The starting design is a 69-residue helical minibinder aimed at adenosine kinase from Thripinae. Nothing here was measured: every structure and every effect on binding is a computed prediction.

Target: MEGEDDQPLLAAFGNPLWDICIHLADDKVLSEFGLADDSSQEVTAAEYESLLKAVGRYACVSYPSQACPGGSALNSLRVFQWLHGRQNGTVFFGSVGKDETSKKLLEQVSRDGVDGRFKVQPSLTGSAICLIHGHLRTLVAHLGAANVYCKDDLTNEDKRVIERVKLVYIENFFFTHSQDVIWDVVKLCKTHGVGIVVNLSGAYLFTDHATVIEALVKCANIVIGNETEFMALSKLYECKNMELPVIAGIISKEGVQNPPCMQVGEGKSVSLENLRSLEKVVVVTRGPKPVLCAYQSELRLSMPILKPRNIKDTTGAGDAFVAGFLKGLVECLDIRDCIALGCYASTEIIQQVGCRPPHHNPMKVEDIKAMYSQEMKK

Starting binder: GKEELFEEFLQRMKDYIGDDELAEELLEQFKVFLEQEDPDGDATDEEIMQMFEKFFSNFKNLREILGSV

Predicted complex (target, then binder):
Amino acid sequence: MEGEDDQPLLAAFGNPLWDICIHLADDKVLSEFGLADDSSQEVTAAEYESLLKAVGRYACVSYPSQACPGGSALNSLRVFQWLHGRQNGTVFFGSVGKDETSKKLLEQVSRDGVDGRFKVQPSLTGSAICLIHGHLRTLVAHLGAANVYCKDDLTNEDKRVIERVKLVYIENFFFTHSQDVIWDVVKLCKTHGVGIVVNLSGAYLFTDHATVIEALVKCANIVIGNETEFMALSKLYECKNMELPVIAGIISKEGVQNPPCMQVGEGKSVSLENLRSLEKVVVVTRGPKPVLCAYQSELRLSMPILKPRNIKDTTGAGDAFVAGFLKGLVECLDIRDCIALGCYASTEIIQQVGCRPPHHNPMKVEDIKAMYSQEMKK
Amino acid sequence: GKEELFEEFLQRMKDYIGDDELAEELLEQFKVFLEQEDPDGDATDEEIMQMFEKFFSNFKNLREILGSV
Repeated sequence: MEGEDDQPLLAAFGNPLWDICIHLADDKVLSEFGLADDSSQEVTAAEYESLLKAVGRYACVSYPSQACPGGSALNSLRVFQWLHGRQNGTVFFGSVGKDETSKKLLEQVSRDGVDGRFKVQPSLTGSAICLIHGHLRTLVAHLGAANVYCKDDLTNEDKRVIERVKLVYIENFFFTHSQDVIWDVVKLCKTHGVGIVVNLSGAYLFTDHATVIEALVKCANIVIGNETEFMALSKLYECKNMELPVIAGIISKEGVQNPPCMQVGEGKSVSLENLRSLEKVVVVTRGPKPVLCAYQSELRLSMPILKPRNIKDTTGAGDAFVAGFLKGLVECLDIRDCIALGCYASTEIIQQVGCRPPHHNPMKVEDIKAMYSQEMKK
Repeated sequence: GKEELFEEFLQRMKDYIGDDELAEELLEQFKVFLEQEDPDGDATDEEIMQMFEKFFSNFKNLREILGSV
């Protein structure tokens, strides 16, 4: 009899979205809705619904349409579950609406093995559609309910789950609209020795949220982001004219601080052994260029990306990297192997359209490690 | 011949969609697809039927994806 106390290893907070991808036979729908080719914009709920009703007539039926759960953190947890191969490895916190979209999203998230703790809000479930015409992609989104998550939405039962996980993964996409919730979560993590992983999420967030993002980064055991995100963060460190590897080292030099709501000296060191001695770990993804990793004030690793044979879609590459990296962390692998798992997951995901769990089983961890060891000798 | 096959395809689409104008537009899209996949006109009736089954499956999938509207 399987036990019902399947304690998750990883908790995350994010913006659940329903992602749709449709090829257009005719781009007239774009002009009818005032949408520019190769653009991205957020629209009202009414505008989004009207677009969805209209788009079917313009779709190129020769190409299969796709729909799946989306949102960066949720993508990462779904890929994590694929790598994990068992149910209940992860728990996800976020908000949805009371609509048909949320029913489809919840069903698929459950099938992917993620324990979704979704709060139902008055707004429509967030959704994004990618309209493809030729080589151009037009993204239209309505974020709706995903932007709403209040302190009272996080129950005492939720907190008991969070205090027992190995890691909490926080994306700034969520933090910037629900700061008070995240500060409560950070305090809980510090109280119980739960590791804190922060994704910088988007360089554009620094325009209006730089100071609060820096405060969260100061509390984190691990900070993950891409080149442009770390360059944006670096402006708070007065790193003029420095190269990214040096910037990563400087950021890693910071101690791990308590949040504003805790006294100096309160809290516990992180419980995960593979993190305890490293203090702050900085991981910089760079698309096809090697992943940089800094800890203890210096650049420690530069890990090449293995080239896939067939790149189809680089969407979700970062989310997949995070999934593999976090999978390695909760398994107490050293940082090098965590990065190898991240690169493996990213490579697998870009060989398909969208960020969804592959149908095939992942390679075993030992085989992934061996593959990267052989590639590093070349 | 092919005319009888297309009439069958149209009727199947009408039965599924419930909108005759949309079904007719979809058949025209299929004919364009068929010309692209078989430019020389060498496909057998069986091959054309297989192409239609894939095409119609894609359409059903599209309707399911958009059906939350």

The binder's second and third helices lie against a target loop running from A59 to S65. Binder L26, F55 and F59 gather around target V61, while binder Q29, N58 and N61 hydrogen-bond to the loop's backbone. Farther along the third helix, binder L62, I65 and L66 cover a greasy patch that includes target I20, I22 and V55.

## Round 1: E21Y/L26Y/F59G

In the second helix, binder E21 has no lasting target contact and L26 rests on target V61, as does F59 from the third. True or false: these mutations weaken predicted binding?

True, and by a lot. No reliable pose emerges, so the new contacts are unknown. Glycine removes a hydrophobic side chain and tends to destabilize helices, and tyrosine may crowd position 26, but the effects cannot be separated.

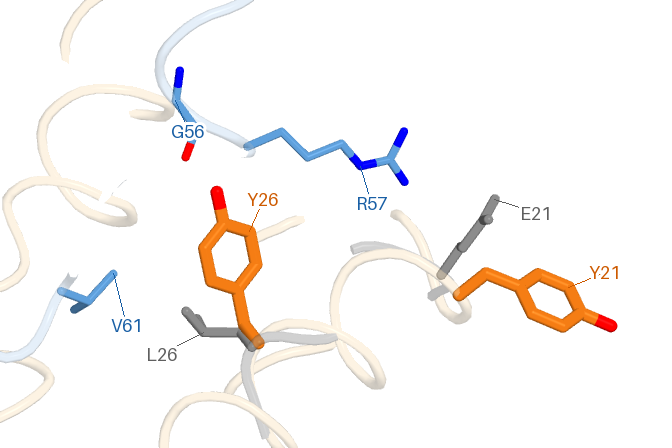
E21Y and L26Y, laid onto the earlier pose near target G56, R57 and V61, with old side chains gray, new ones orange and target residues blue. Dashes in these pictures mark polar contacts in a single prediction; the text goes by what most predictions agree on, which may be fewer bonds.

## Round 2: K2R/L27F/Q29K

Binder K2 and L27 make no regular target contact. Q29 touches target V61 and hydrogen-bonds to the backbone of target A59 and V61. Can you assess whether this set damages predicted binding?

It doesn't; modelled binding is stable, and the starting design remains the running best. Binder K29 bonds to the backbone of target R57 instead, and binder N58 picks up target Y63. These gains may offset the lost glutamine contacts.

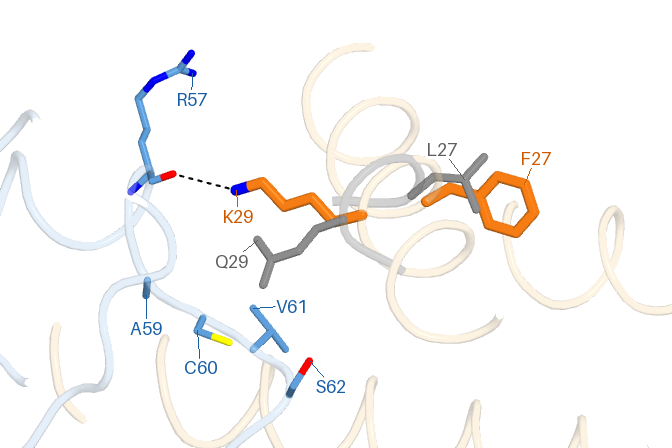
Q29K and L27F, with target R57 and A59 through S62.

## Round 3: E25D/L62F/G67D

Binder E25 grazes target R57, L62 sits on target I22 and A59, and G67, in the tail, is free of the target. Does this variant outperform the running best in predicted binding?

No, it underperforms. Binder D25 forms a salt bridge with target R57, and F62 extends to target V55, G56 and V61. However, binder L66 loses target I22 and V55, and Q29 loses its bond to target V61. The bulky ring may gain its contacts by displacing its neighbours.

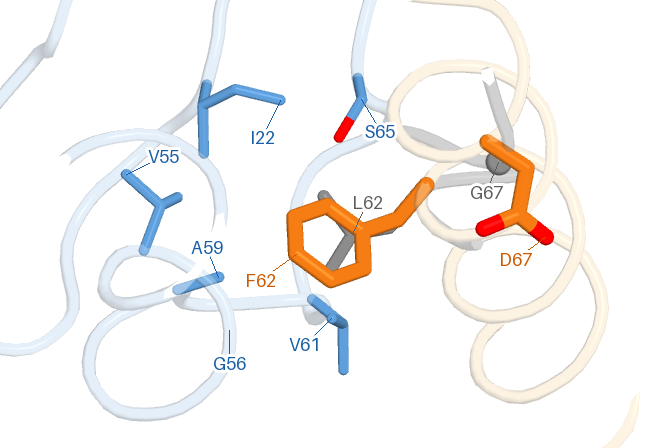
L62F and G67D, with target I22, V55, G56, A59 and V61.

## Round 4: L22F/F55M

Binder L22, in the second helix, has no settled target contact, while F55, in the third, leans on target V61. True or false: this pair makes a weaker predicted binder?

False, it is predicted to be stronger, and it becomes the running best. Binder F22 reaches target R57, M55 keeps hold of target V61, and N58 adds target Y63. Aromatic rings pair well with arginine, so F22 is a plausible source of the gain, though it is not tested alone.

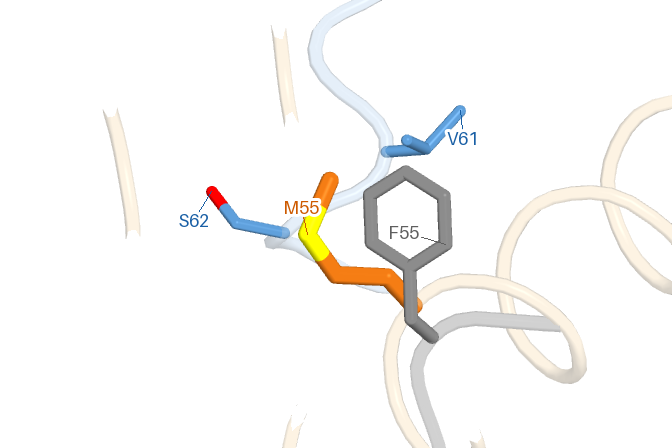
F55M beside target V61 and S62.

## Round 5: F22H/L62M/L66I

Binder F22 lies against target R57. In the third helix, L62 touches target I22 and A59, and L66 touches target I22 and V55. Would you judge these mutations damaging to modelled binding?

They aren't; the prediction holds steady, and the running best stays. Binder H22 still meets target R57, M62 adds target G56 and S65, and I66 trades target V55 for L52. Keeping a ring at 22 and flexible or similarly sized hydrophobic side chains at 62 and 66 probably preserves the fit.

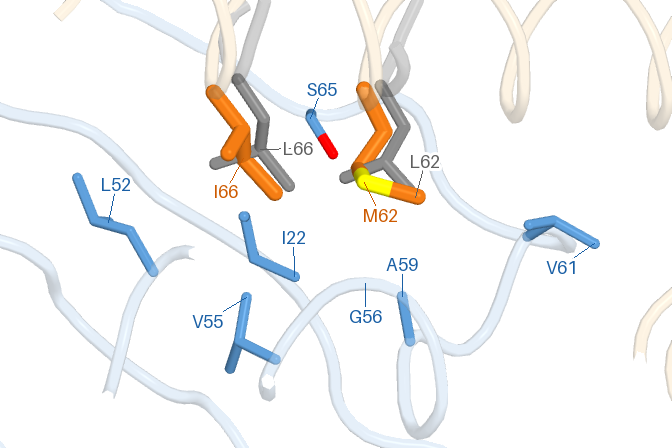
L62M and L66I, with target I22, L52, V55, G56, A59 and S65.

## Round 6: N58D/L62V

Binder N58 hydrogen-bonds to the backbone of target V61 and S62 and touches target V61, Y63 and P64. Binder L62, a turn away, covers target I22 and A59. Is this variant expected to outperform the running best at binding?

No, it falls far behind, and the model cannot place it with confidence. Aspartate lacks asparagine's hydrogen-bond donor, and valine is shorter than leucine and less suited to a helix. Either could be responsible.

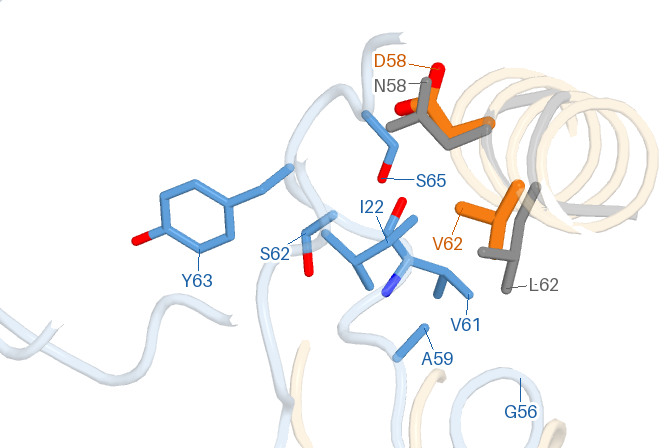
N58D and L62V, with target I22, A59, V61, S62 and Y63.

## Round 7: N61S/E64L

Both positions are in the binder's third helix, where N61 hydrogen-bonds to the backbone of target S65 and E64 just brushes target K104. True or false: the pair lowers predicted affinity?

True, predicted affinity drops sharply. Binder S61 only skims target S65, L64 remains marginal to target K104, and N58 loses target Y63. Serine is probably too short to keep the backbone bond, and removing an acid near a lysine may add to the cost.

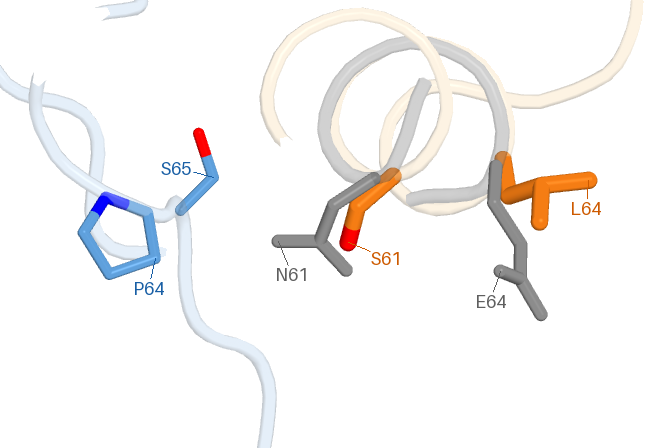
N61S and E64L near target P64 and S65.

## Round 8: F59V/L62E

Binder F59 presses on target V61, and L62 on target I22 and A59. Can you assess whether these two mutations harm computed binding?

They do; computed binding suffers badly. Binder V59 still touches target V61, but E62 leaves the hydrophobic patch for target S65, and N58 loses its bond to target S62. A new salt bridge from binder E21 to target R57 does not rescue it. The likely problem is a carboxylate facing a nonpolar surface.

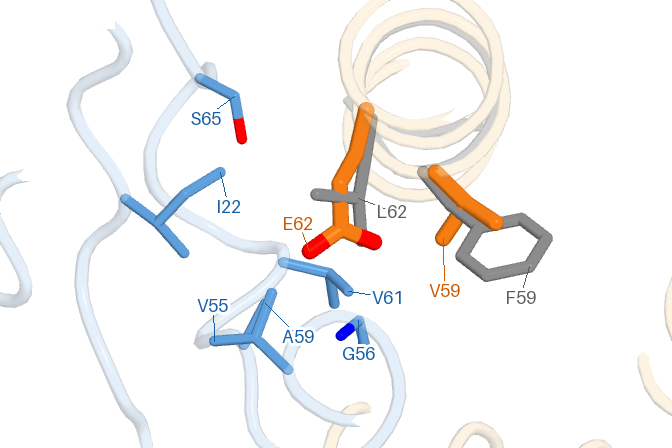
L62E and F59V, with target I22, A59, V61 and S65.

## Round 9: V32A/I48V/F59L

Binder V32 and I48, in the second and third helices, stay clear of the target, while F59 contacts target V61. Does the variant beat the running best in predicted binding?

Yes, it does, and all three mutations are carried forward. Binder L59 still contacts target V61, and A32 and V48 remain off the interface. The contacts don't explain the gain, which might come from how the binder's helices fit together.

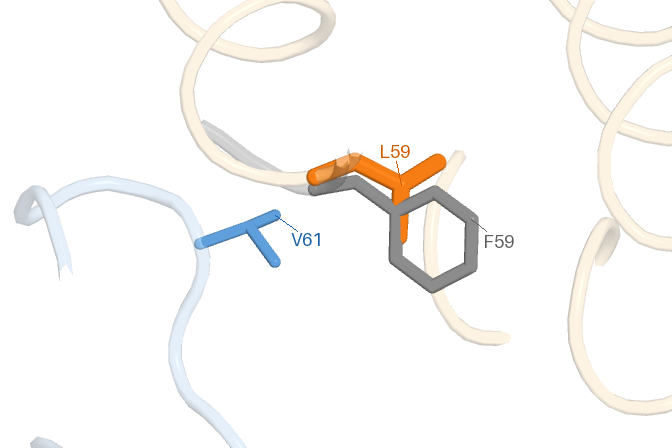
F59L beside target V61.

## Round 10: K31Q/I65E

Binder K31, in the second helix, has no persistent target contact. I65, late in the third, nestles against target I20, S65, Q66 and A67. True or false: this pair weakens modelled binding?

True, the modelled binding is weaker. Binder E65 gains a hydrogen bond to target W18 and a salt bridge with target K104, but keeps only target A67 of its old partners. Binder N58 also loses its bond to target S62. The new polar contacts apparently do not repay the lost packing.

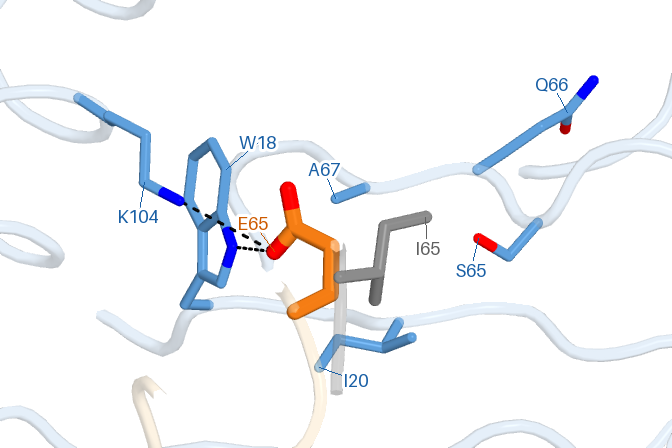
I65E, with target W18, I20, S65, Q66, A67 and K104.

## Round 11: F33Y/M55F

Binder F33, in the second helix, touches target S62. M55 touches target V61, and its mutation restores the starting residue. Would you expect damage to predicted binding?

There is none; predicted binding improves, and this becomes the running best. Binder Y33 stays on target S62, and F55 spans target V61 and S62, although N58 lets go of target Y63. The ring may cover the loop more fully than methionine does. If so, the gain in round 4 came despite F55M, but neither round isolates that position.

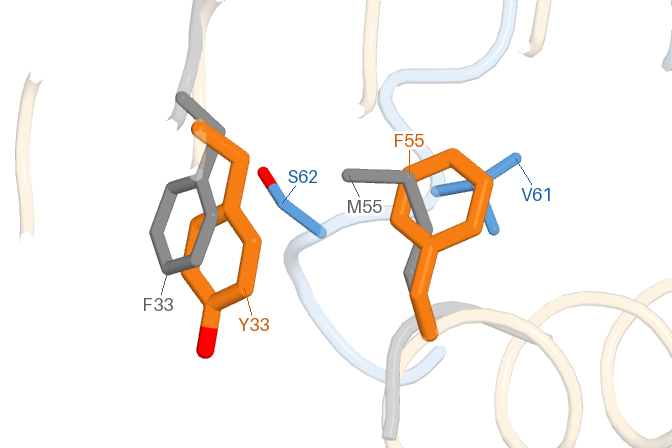
M55F and F33Y against target V61 and S62.

## Round 12: E35A/K54E

Neither binder E35, in the second helix, nor K54, in the third, engages the target consistently. Does this variant outperform the running best in computed binding?

No, they perform alike, and the mutations are not kept. The new side chains also stay off the target, which is presumably why changing their charge matters so little.

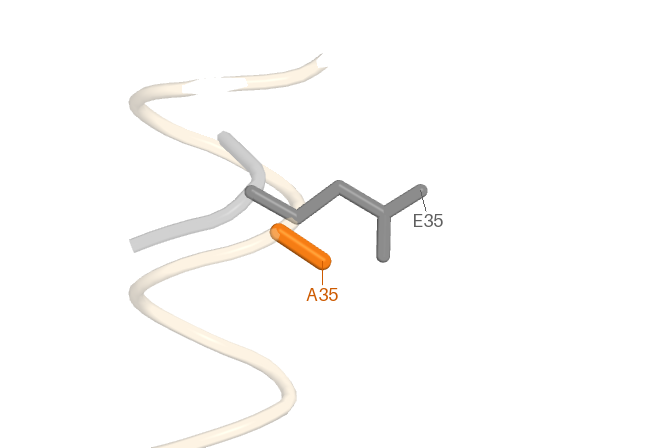
E35A, with no target residue near enough to draw.

## Round 13: E25R/L26I

In the running best, binder E25 forms a salt bridge with target R57, and its neighbour L26 rests on target V61. True or false: these mutations make a weaker predicted binder?

True, it is predicted to be weaker. Binder I26 retains target V61, but R25 puts a positive charge close to target R57. Swapping attraction for repulsion is the likeliest cause.

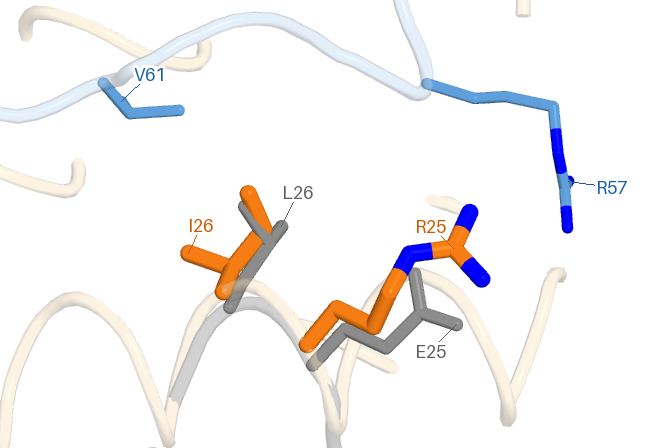
E25R and L26I, with target R57 and V61.

## Round 14: E25D/F55T/L62K

Binder E25 pairs with target R57, F55 covers target V61 and S62, and L62 covers target I22 and A59. Can you assess whether this combination hurts modelled binding?

It does; modelled binding suffers severely. Binder D25 makes no salt bridge here, and T55 merely grazes target C60. Binder K62 keeps target I22 and bonds to the backbone of target V55 and Y58, but binder L26, Q29 and N58 all lose contacts with target V61. The loosened grip around that valine probably outweighs the new bonds.

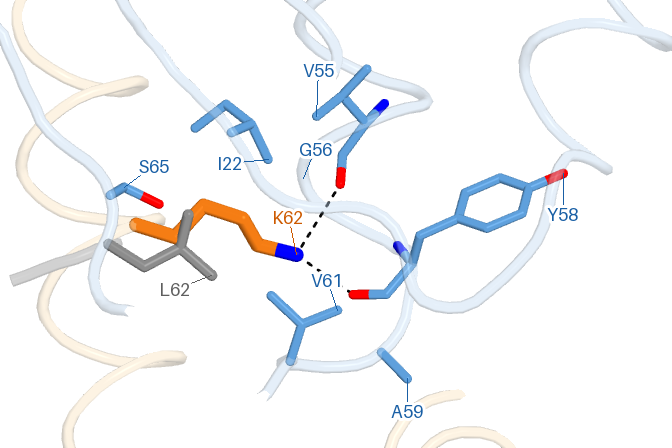
L62K, with target I22, V55, G56, Y58, A59 and S65.

## Round 15: E25L/N58S

Binder E25 holds its salt bridge to target R57. N58 bonds to the backbone of target V61 and S62 and touches target V61 and P64. Is this variant predicted to outperform the running best?

No, it underperforms. Binder L25 hardly reaches target R57, S58 keeps only its contacts with target V61, and L26 slips off that valine. Losing the charge pair and shortening the backbone-bonding side chain could both contribute.

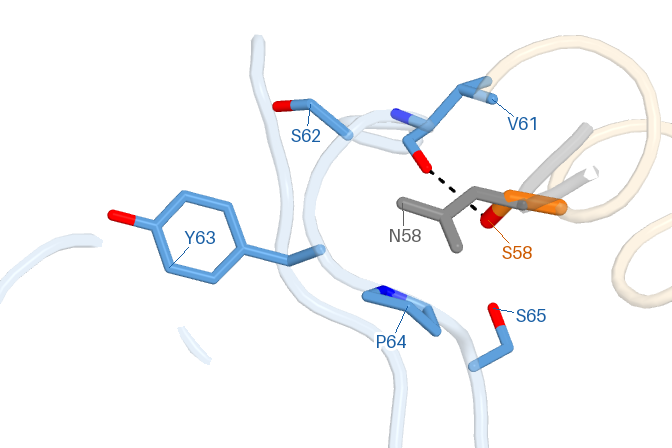
N58S beside the target loop from V61 to S65.

## The final design

The best design overall is that of round 11, which differs from the start by L22F/V32A/F33Y/I48V/F59L. It is predicted to bind far better, and its modelled interface is confident.

Final binder: GKEELFEEFLQRMKDYIGDDEFAEELLEQFKAYLEQEDPDGDATDEEVMQMFEKFFSNLKNLREILGSV

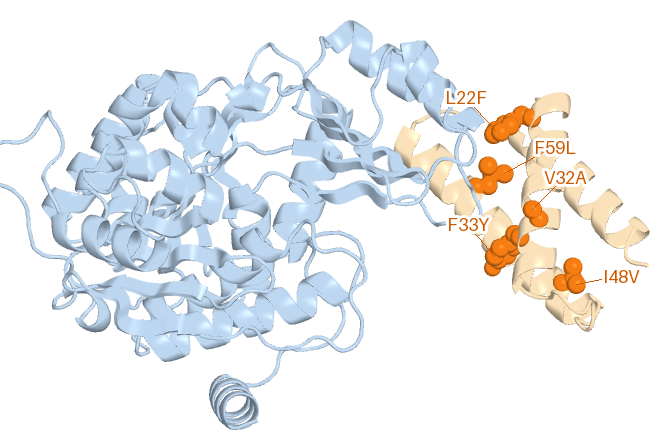
The final complex, with the target pale blue, the binder pale orange and side chains that differ from the start as orange spheres.

Because the mutations come in groups, the preferences at single positions are inferences. The predictions favor a hydrophobic collar around target V61, made of binder L26, F55 and L59, with Y33 on target S62. They favor asparagines at binder 58 and 61 to hydrogen-bond to the loop's backbone, supported by Q29, where lysine also appears tolerated.

Over target I20, I22 and V55, the predictions favor medium-sized hydrophobic side chains: leucine or methionine at binder 62, isoleucine at 65, and leucine or isoleucine at 66. Target R57 is best met by a ring at binder 22 and by acids, with both D19 and E25 forming salt bridges to it in the final model.

The predictions argue against charge at binder 62 or 65, a bulky ring or short valine at 62, and a positive charge at 25. They also disfavor replacing the two asparagines or putting small side chains at 55 and 59. New polar bonds do not appear to make up for lost hydrophobic packing on this surface.